Interviewer: The target is a Rieske [2Fe-2S] iron-sulfur domain protein from Rhodopirellula: MSDSDSDPKPKRNLYPNELAEQNHSREPREDLPWHVAFDLSETDPGLAERLAANPDTESYVREALVGDRILAVIFHAGQWYAMDGICTHQGGPLAEGHVADGCVTCPWHGWQYELETGTQTTSRQPLQAVFPIRQNGTAIEVQLP

The starting antibody Fv is: VH: QVQLKESGPGLVAPSQSLSITCTVSGFSLTDKAVNWVRQPPGKGLEWLGMIMRYGNTDYNSALKSRLSISKDNSKSQVFLKMNSLHTDDTARYYCARDEQGSLGYWGQGTTLTVSS VL: DIQMTQSPASLSASVGETVTITCRASGNINIILAWYQQKQGKSPQLLVYYADILEDGVPSRFSGSGSGTQYSLKINSLQPEDFGSYYCQHRDSMSLTFGGGTKLEIK

In silico complex, binder last:
């Protein structure tokens, strides 16, 4: 029988990588490779077309596994965002959350994070890691500092 | 289009086990969680448990000792097993897709009657 | 554990009236609350999620509201097809909890 996925409220990222630091910058680094998170050509029919046609009004969120990291990959207000996909509160899946007003809201307990910074809106602490992201053709790519 | 459909035995004797299958289409079980909910005749909704996309599960604490949820991603099937059935387990059993904190798509449900 | 108290348990109203159904939680549930409609013999259907967001295809006469511990579903200008049962649902981590339900009958 597997252990419960719910843990006590964590102070930091629930999926620590070996030697990993919490990243809070979306600025691309020239010394790091880009990794494909997913490809829009493999998504629901019409999604890439809708996002391109309606960048200011369409939102999209999905989970992506990149190496051993689970990410929430979000399109909102014409921009792509990459964030740690595991809510720091109790491990809720941010990729199942509601995206509005530059924030994502975890579906488990309503903890909300700014897409730009990973800042938890109530505590104003930068609890959720964010990462550089870009669209390269149909590929959505991230850097994992 | 998203669809979920439950199929089960219909009638089962007390003390036996239940196995119900939820077959999904229009989405992948690697992308979305699925929940099980039951409704006794004339009564309200009772959550039974869920299975998330990576296979982790959680259950209604009152029923946890008797429940097991599993899935086969390649067959688009989710399975509910319940042991040691009582007549009180008579209900309509639903599977539903989890999204945004709620259950946006439901199957039509399948009725289980537990009777001698 | 958070208890969900849904009221009223039963409600009779006439076509054209406005009705309100309430869910109260024993502790703060931070807008993680949904409302469902179930017509007799049918599966439940999601009406509202995150307390006040209307599911696509739900008529605008339905609205949700609330915060903290108290949440409401309002139906303006009641129609004959609104007759049935209504349930709220809260979530705590993976676990879901439904309210006891409200049976809405047309006079």
């Amino acid at each position: 029988m597997s252990d419960s996925d719910s843990d006590p409220k964590p102070k930091r990222n629930l999926y620590p990588n070996e030697l990993a630091e919490q990243n809070h910058s979306r600025e691309p680094r020239e010394d790091l490779p880009w990794h494909v998170a997913f490809d829009l050509s493999e998504t629901d029919p019409g999604l890439a077309e809708r996002l391109a046609a309606n960048p200011d009004t369409e939102s999209y969120v999905r989970e992506a596994l990149v190496g051993d990291r689970i990410l929430a990959v979000i399109f909102h207000a014409g921009q792509w965002y990459a964030m740690d996909g595991i809510c720091t509160h109790q491990g809720g899946p941010l990729a199942e959350g509601h995206v509005a007003d530059g924030c994502v809201t975890c579906p488990w307990h309503g903890w909300q994070y700014e897409l730009e910074t990973g800042t938890q809106t109530t505590s104003r602490q930068p609890l959720q890691a964010v990462f550089p992201i870009r669209q390269n053709g149909t590929a959505i790519e991230v850097q994992l500092p | 289009q998203v669809q979920l459909k439950e199929s089960g035995p219909g009638l089962v004797a007390p003390s036996q086990s239940l196995s119900i299958t939820c077959t999904v289409s229009g989405f992948s079980l690697t992308d979305k969680a699925v929940n099980w909910v039951r409704q006794p005749p004339g009564k309200g909704l009772e959550w039974l448990g869920m299975i998330m996309r990576y296979g982790n599960t959680d259950y209604n604490s009152a029923l946890k000792s008797r429940l097991s949820i599993s899935k086969d991603n390649s067959k688009s099937q989710v399975f509910l097993k319940m042991n040691s059935l009582h007549t009180d387990d008579t209900a309509r059993y639903y599977c539903a897709r989890d999204e945004q904190g709620s259950l946006g798509y439901w199957g039509q449900g399948t009725t289980l009657t537990v009777s001698s | 554990d958070i208890q969900m108290t849904q009221s009223p348990a039963s409600l009779s109203a006439s076509v054209g009236e406005t009705v309100t159904i309430t869910c109260r939680a024993s502790g703060n549930i931070n807008i993680i609350l949904a409302w469902y409609q179930q017509k007799q013999g049918k599966s439940p259907q999601l009406l509202v999620y995150y307390a006040d967001i209307l599911e696509d295809g739900v008529p605008s006469r339905f609205s949700g509201s609330g915060s903290g511990t108290q949440y409401s579903l309002k139906i303006n200008s009641l129609q004959p097809e609104d007759f049935g049962s209504y349930y709220c649902q809260h979530r705590d981590s993976m676990s879901l909890t439904f309210g006891g339900g409200t049976k809405l009958e047309i006079k």

Designer: Every structure here is modeled, and every binding outcome is predicted from those models, not measured.

Interviewer: Numbering each chain sequentially, with H: for heavy, L: for light and no prefix for the target, what do H:M52Y and L:R91K do together?

Designer: They bring a large predicted loss. In the starting design, our parent, H:M52 rests against P93 and L:R91 against W108, while the variant has no reliable placement. Tyrosine may crowd its site, or lysine may cover the tryptophan less well, but the pair cannot separate these effects.

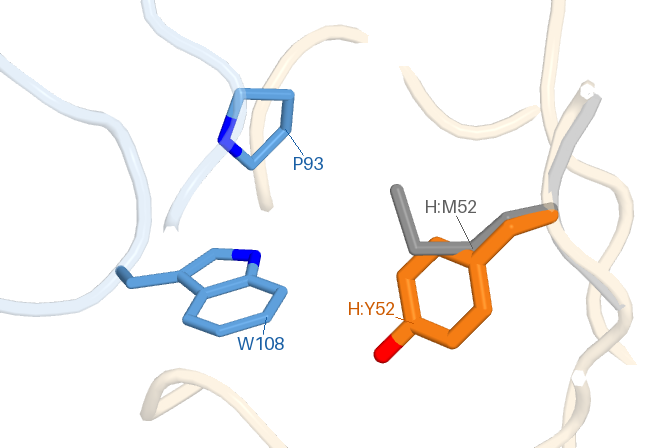
H:M52Y is overlaid on the parent's pose near P93 and W108, with the old side chain gray, the new one orange and target residues blue. Throughout, dashed lines are the polar contacts of just the one model drawn; the discussion ignores those that don't recur across predictions.

Interviewer: What about H:R53K, in CDR-H2?

Designer: Predicted affinity falls sharply. H:R53 forms salt bridges with both E63 and E96, and with lysine the model finds no convincing arrangement. The charge is unchanged, so this parent may depend on arginine's broader guanidinium group to span the two carboxylates.

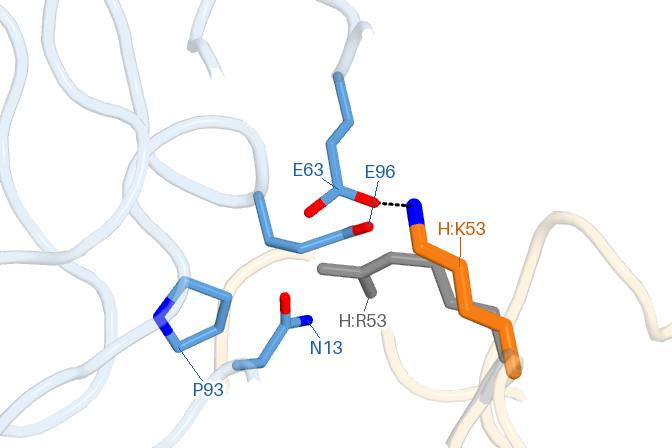
H:R53K is shown with target E63, P93 and E96.

Interviewer: How does L:R91M fare in CDR-L3?

Designer: It is predicted to destabilize the complex severely. Arginine lies against W108, whereas methionine's contacts cannot be assigned with confidence. A flat, cationic group suits an aromatic ring, and a flexible hydrophobic chain is apparently no substitute.

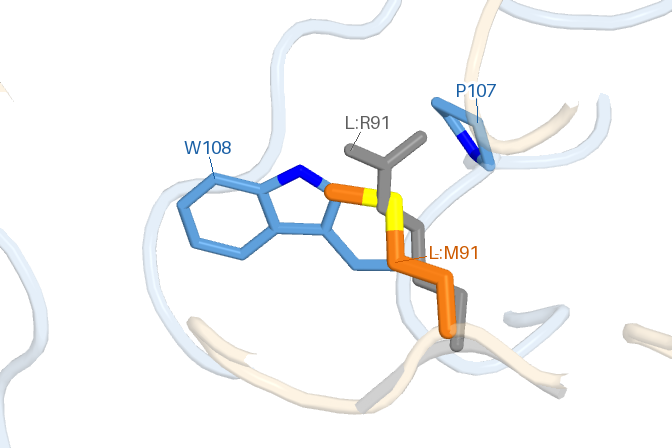
L:R91M is overlaid on the parent's pose beside target P107 and W108.

Interviewer: And L:S93D, in the same loop?

Designer: That is a large predicted loss. L:S93 hydrogen-bonds to Q90 and H109 and touches W108. The variant gives no dependable structure, but I suspect a carboxylate is costly to strip of water in such close quarters.

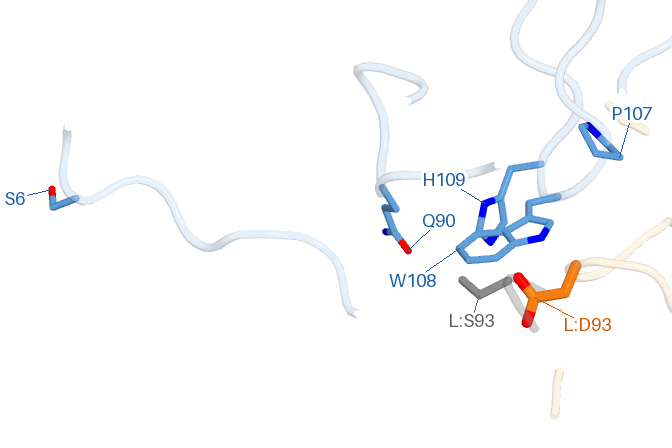
L:S93D appears with target Q90, W108 and H109.

Interviewer: What happens with H:Y54L in CDR-H2?

Designer: Predicted affinity falls steeply. The tyrosine sits against E63 and I70 and hydrogen-bonds to E63. Leucine has neither the ring nor the hydroxyl, which may explain why no clear binding mode emerges.

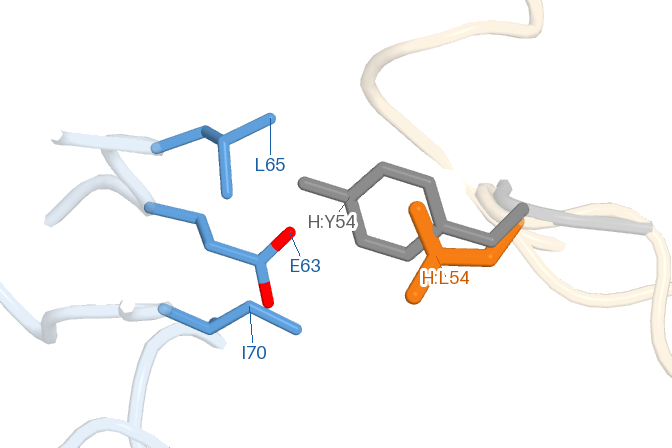
H:Y54L is overlaid on the parent's pose near target E63, L65 and I70.

Interviewer: Suppose H:E99D is combined with L:N30A?

Designer: The predicted loss is large, and the docking becomes uncertain. H:E99 in CDR-H3 only grazes E96, while L:N30 in CDR-L1 hydrogen-bonds to the backbone of H109 and G110. Alanine's side chain cannot make those bonds, though shortening H:E99 could matter too.

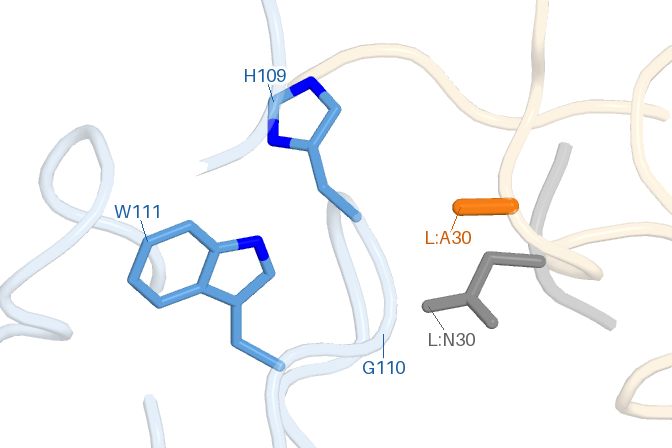
L:N30A is shown beside target H109, G110 and W111.

Interviewer: What does H:N56E do in CDR-H2?

Designer: It is predicted to stabilize the complex. The asparagine has no lasting partner, whereas glutamate reaches R12 and lies against it. Extra length and a negative charge plausibly suit that arginine. This variant becomes the parent.

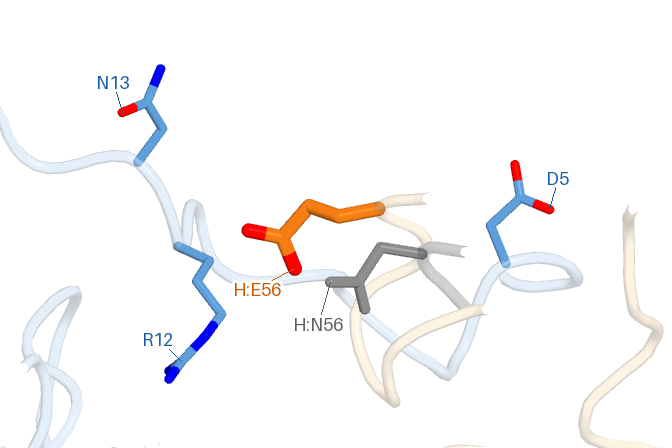
H:N56E appears with target D5, R12 and N13.

Interviewer: On that parent, what comes of H:R53K with H:Y54M?

Designer: Predicted affinity falls a long way. In the parent, H:R53 pairs with E63, and H:Y54 contacts P10, R12 and I70 while hydrogen-bonding to E63. Neither new residue can be placed reliably. Losing the ring and hydroxyl could be costly, but this variant alone cannot assign blame.

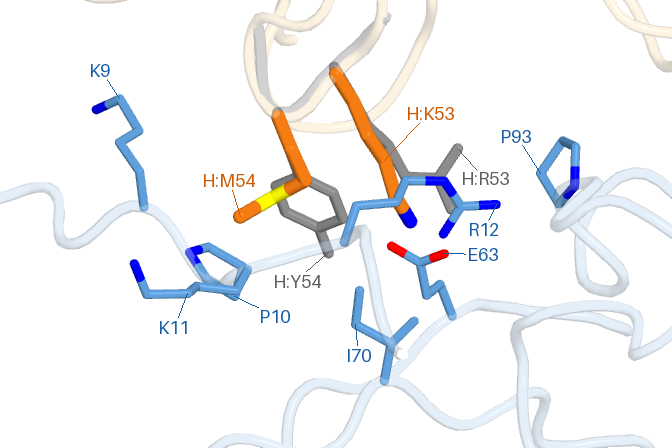
H:R53K and H:Y54M are overlaid on the parent's pose among target P10, R12, E63 and I70.

Interviewer: And H:Q100A, in CDR-H3?

Designer: It gives a predicted loss. H:Q100 hydrogen-bonds through its backbone to E96, but alanine only brushes E96 and P107, and the salt bridge from H:K32 to E96 disappears too. Since alanine has the same backbone atoms, glutamine's side chain probably helps position the loop.

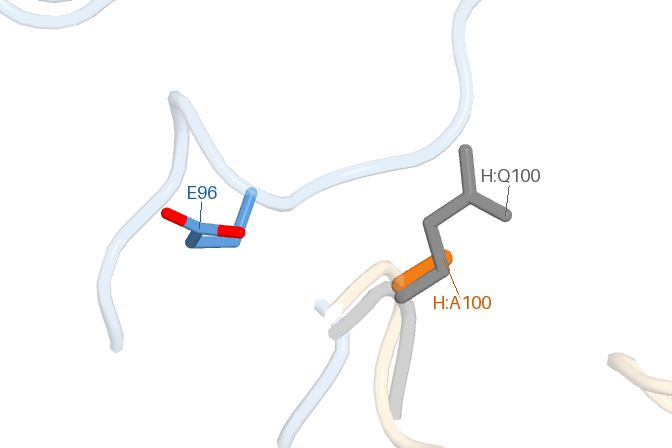
H:Q100A is shown with target E96.

Interviewer: What does H:R53K do alone, with H:E56 present?

Designer: Predicted affinity rises, making this the new parent. Here H:R53 bridges only to E63 and sits near the positively charged R12. Lysine keeps the bridge without that close approach of like charges. In the starting design arginine also engages E96, which may be why the same replacement has the opposite effect there. The comparison also points to H:Y54M as the damaging half of the earlier pair.

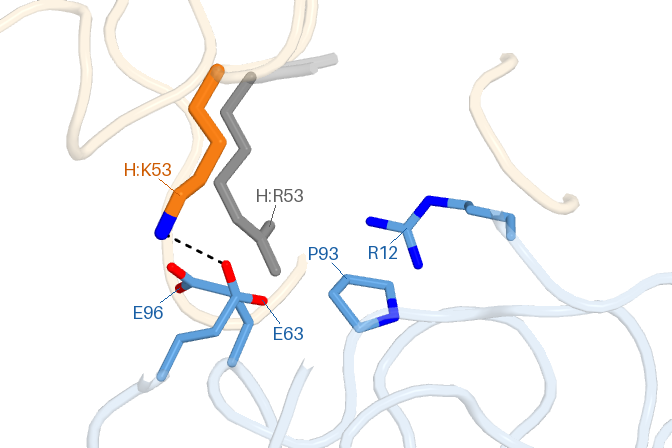
H:R53K appears with target R12, E63 and E96.

Interviewer: How about L:Y50F with L:E55A, both in CDR-L2?

Designer: Together they yield a predicted gain, and both carry forward. L:Y50 contacts H98 and P107, while phenylalanine covers those plus G97 and T105, perhaps settling closer without the hydroxyl. Position L:55 has no persistent target contact before or after, but removing its charge could act indirectly, so neither replacement gets sole credit.

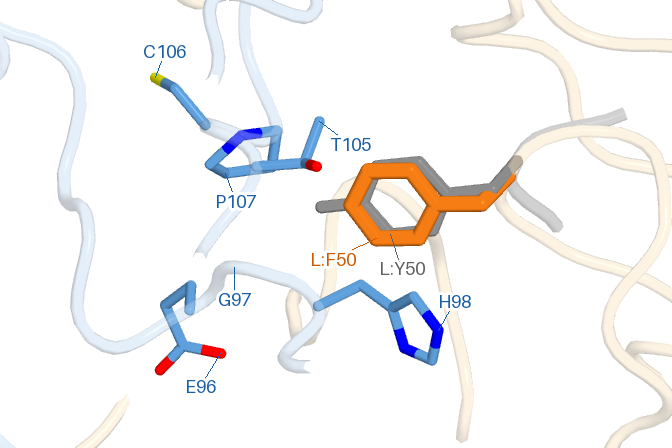
L:Y50F is shown against target G97, H98, T105 and P107.

Interviewer: What follows from H:D31I in CDR-H1?

Designer: Predicted affinity is essentially unchanged, so the parent stays. Either residue merely skims E96, suggesting little chemical preference here. Framework residues H:S70 and H:F79 lose their contacts with target M1, at no apparent net cost.

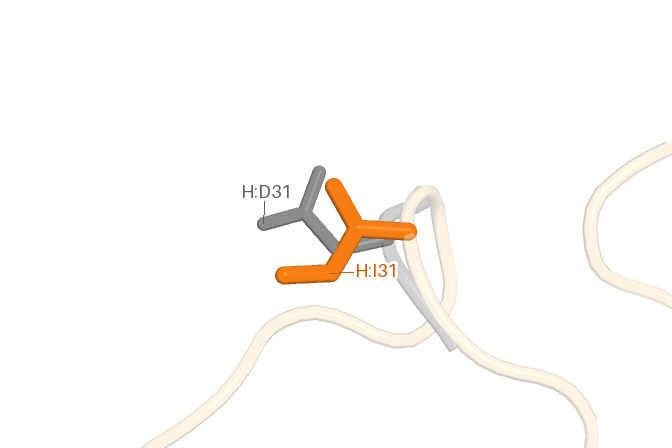
H:D31I is shown with no target residue close enough to draw.

Interviewer: And H:Y54H?

Designer: That replacement is predicted to destabilize the complex. Histidine keeps the P10 contact and makes hydrogen bonds to the backbone of P8 and, through its own backbone, to K9. However, it gives up tyrosine's contact with I70 and bond to E63, and the framework contacts with M1 go as well. The smaller ring seems to fill only part of tyrosine's role.

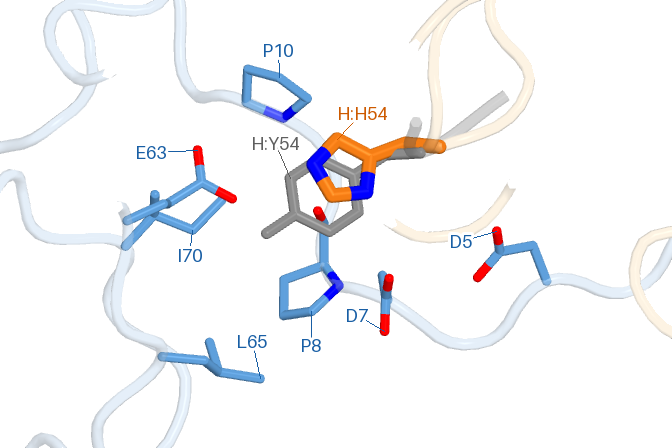
H:Y54H appears with target P8, P10, E63 and I70.

Interviewer: What is the effect of L:R91L?

Designer: A large predicted loss. The parent's arginine leans on W108, and leucine leaves no trustworthy geometry to inspect. As with methionine, hydrophobicity alone seems insufficient beside this tryptophan.

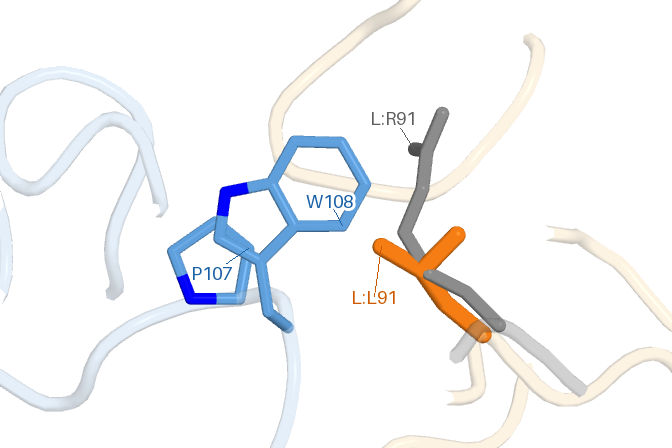
L:R91L is shown beside target P107 and W108.

Interviewer: How does L:S93N compare?

Designer: Predicted affinity holds about level, and the parent is retained. Like serine, asparagine hydrogen-bonds to Q90 and H109 and touches W108. Its backbone bond shifts from H109 to W108, and the framework again lets go of M1. Asparagine is about aspartate's size, so the earlier loss here probably reflects charge or a missing hydrogen-bond donor more than bulk.

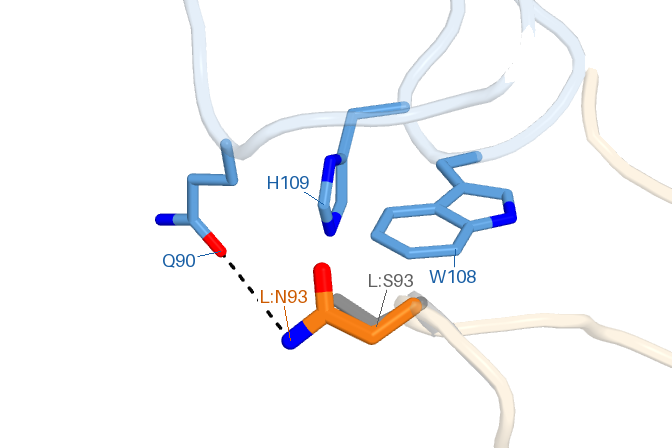
L:S93N appears with target Q90, W108 and H109.

Interviewer: What about L:N30D with L:I32H, in CDR-L1?

Designer: They are predicted to destabilize the complex greatly, leaving its arrangement unresolved. L:N30 bonds to the backbone of H109 and G110, and L:I32 nestles along P107 through G110. Aspartate lacks the amide's donor and histidine puts a polar ring into a close fit, so either could be responsible.

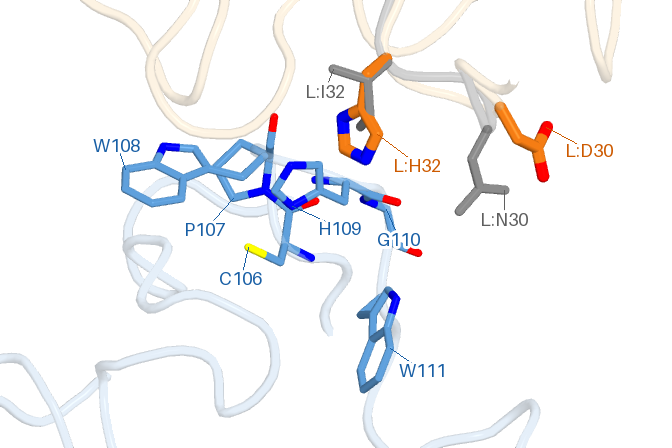
L:N30D and L:I32H are overlaid on the parent's pose near target P107, W108, H109 and G110.

Interviewer: Which design comes out best overall?

Designer: The one carrying H:R53K, H:N56E, L:Y50F and L:E55A, with a confidently modeled interface and a large predicted gain over the start: VH: QVQLKESGPGLVAPSQSLSITCTVSGFSLTDKAVNWVRQPPGKGLEWLGMIMKYGETDYNSALKSRLSISKDNSKSQVFLKMNSLHTDDTARYYCARDEQGSLGYWGQGTTLTVSS VL: DIQMTQSPASLSASVGETVTITCRASGNINIILAWYQQKQGKSPQLLVYFADILADGVPSRFSGSGSGTQYSLKINSLQPEDFGSYYCQHRDSMSLTFGGGTKLEIK

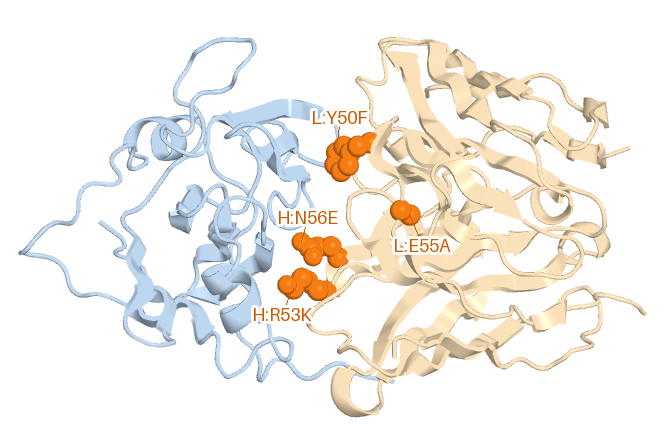
The whole final complex shows the target in pale blue, the binder in pale orange and side chains that differ from the start as orange spheres.

Interviewer: So what does this target want from a binder?

Designer: Around target P107 to G110, the predictions favor close packing and hydrogen bonds from the light chain. L:R91 and L:M94 meet W108, L:I32 lines the loop, and L:N30 and L:D92 bond to it. Position L:93 suits a small, neutral polar residue, either serine or asparagine. Nearby, an aromatic ring at L:50 covers H98 and P107, with phenylalanine favored when accompanied by L:A55.

On the heavy chain, they favor complementary charges: H:K32 with E96, H:E56 with R12, and H:K53 with E63, that lysine being preferred only once H:E56 is present. They also favor tyrosine at H:54, spanning P10, I70 and E63, and glutamine at H:100 beside E96.

They disfavor aliphatic replacements at L:91, aspartate at L:93, alanine at H:100, and leucine, methionine or histidine at H:54. Changes at H:52, H:99, L:30 and L:32 also deserve caution, though their predicted losses come only from paired replacements.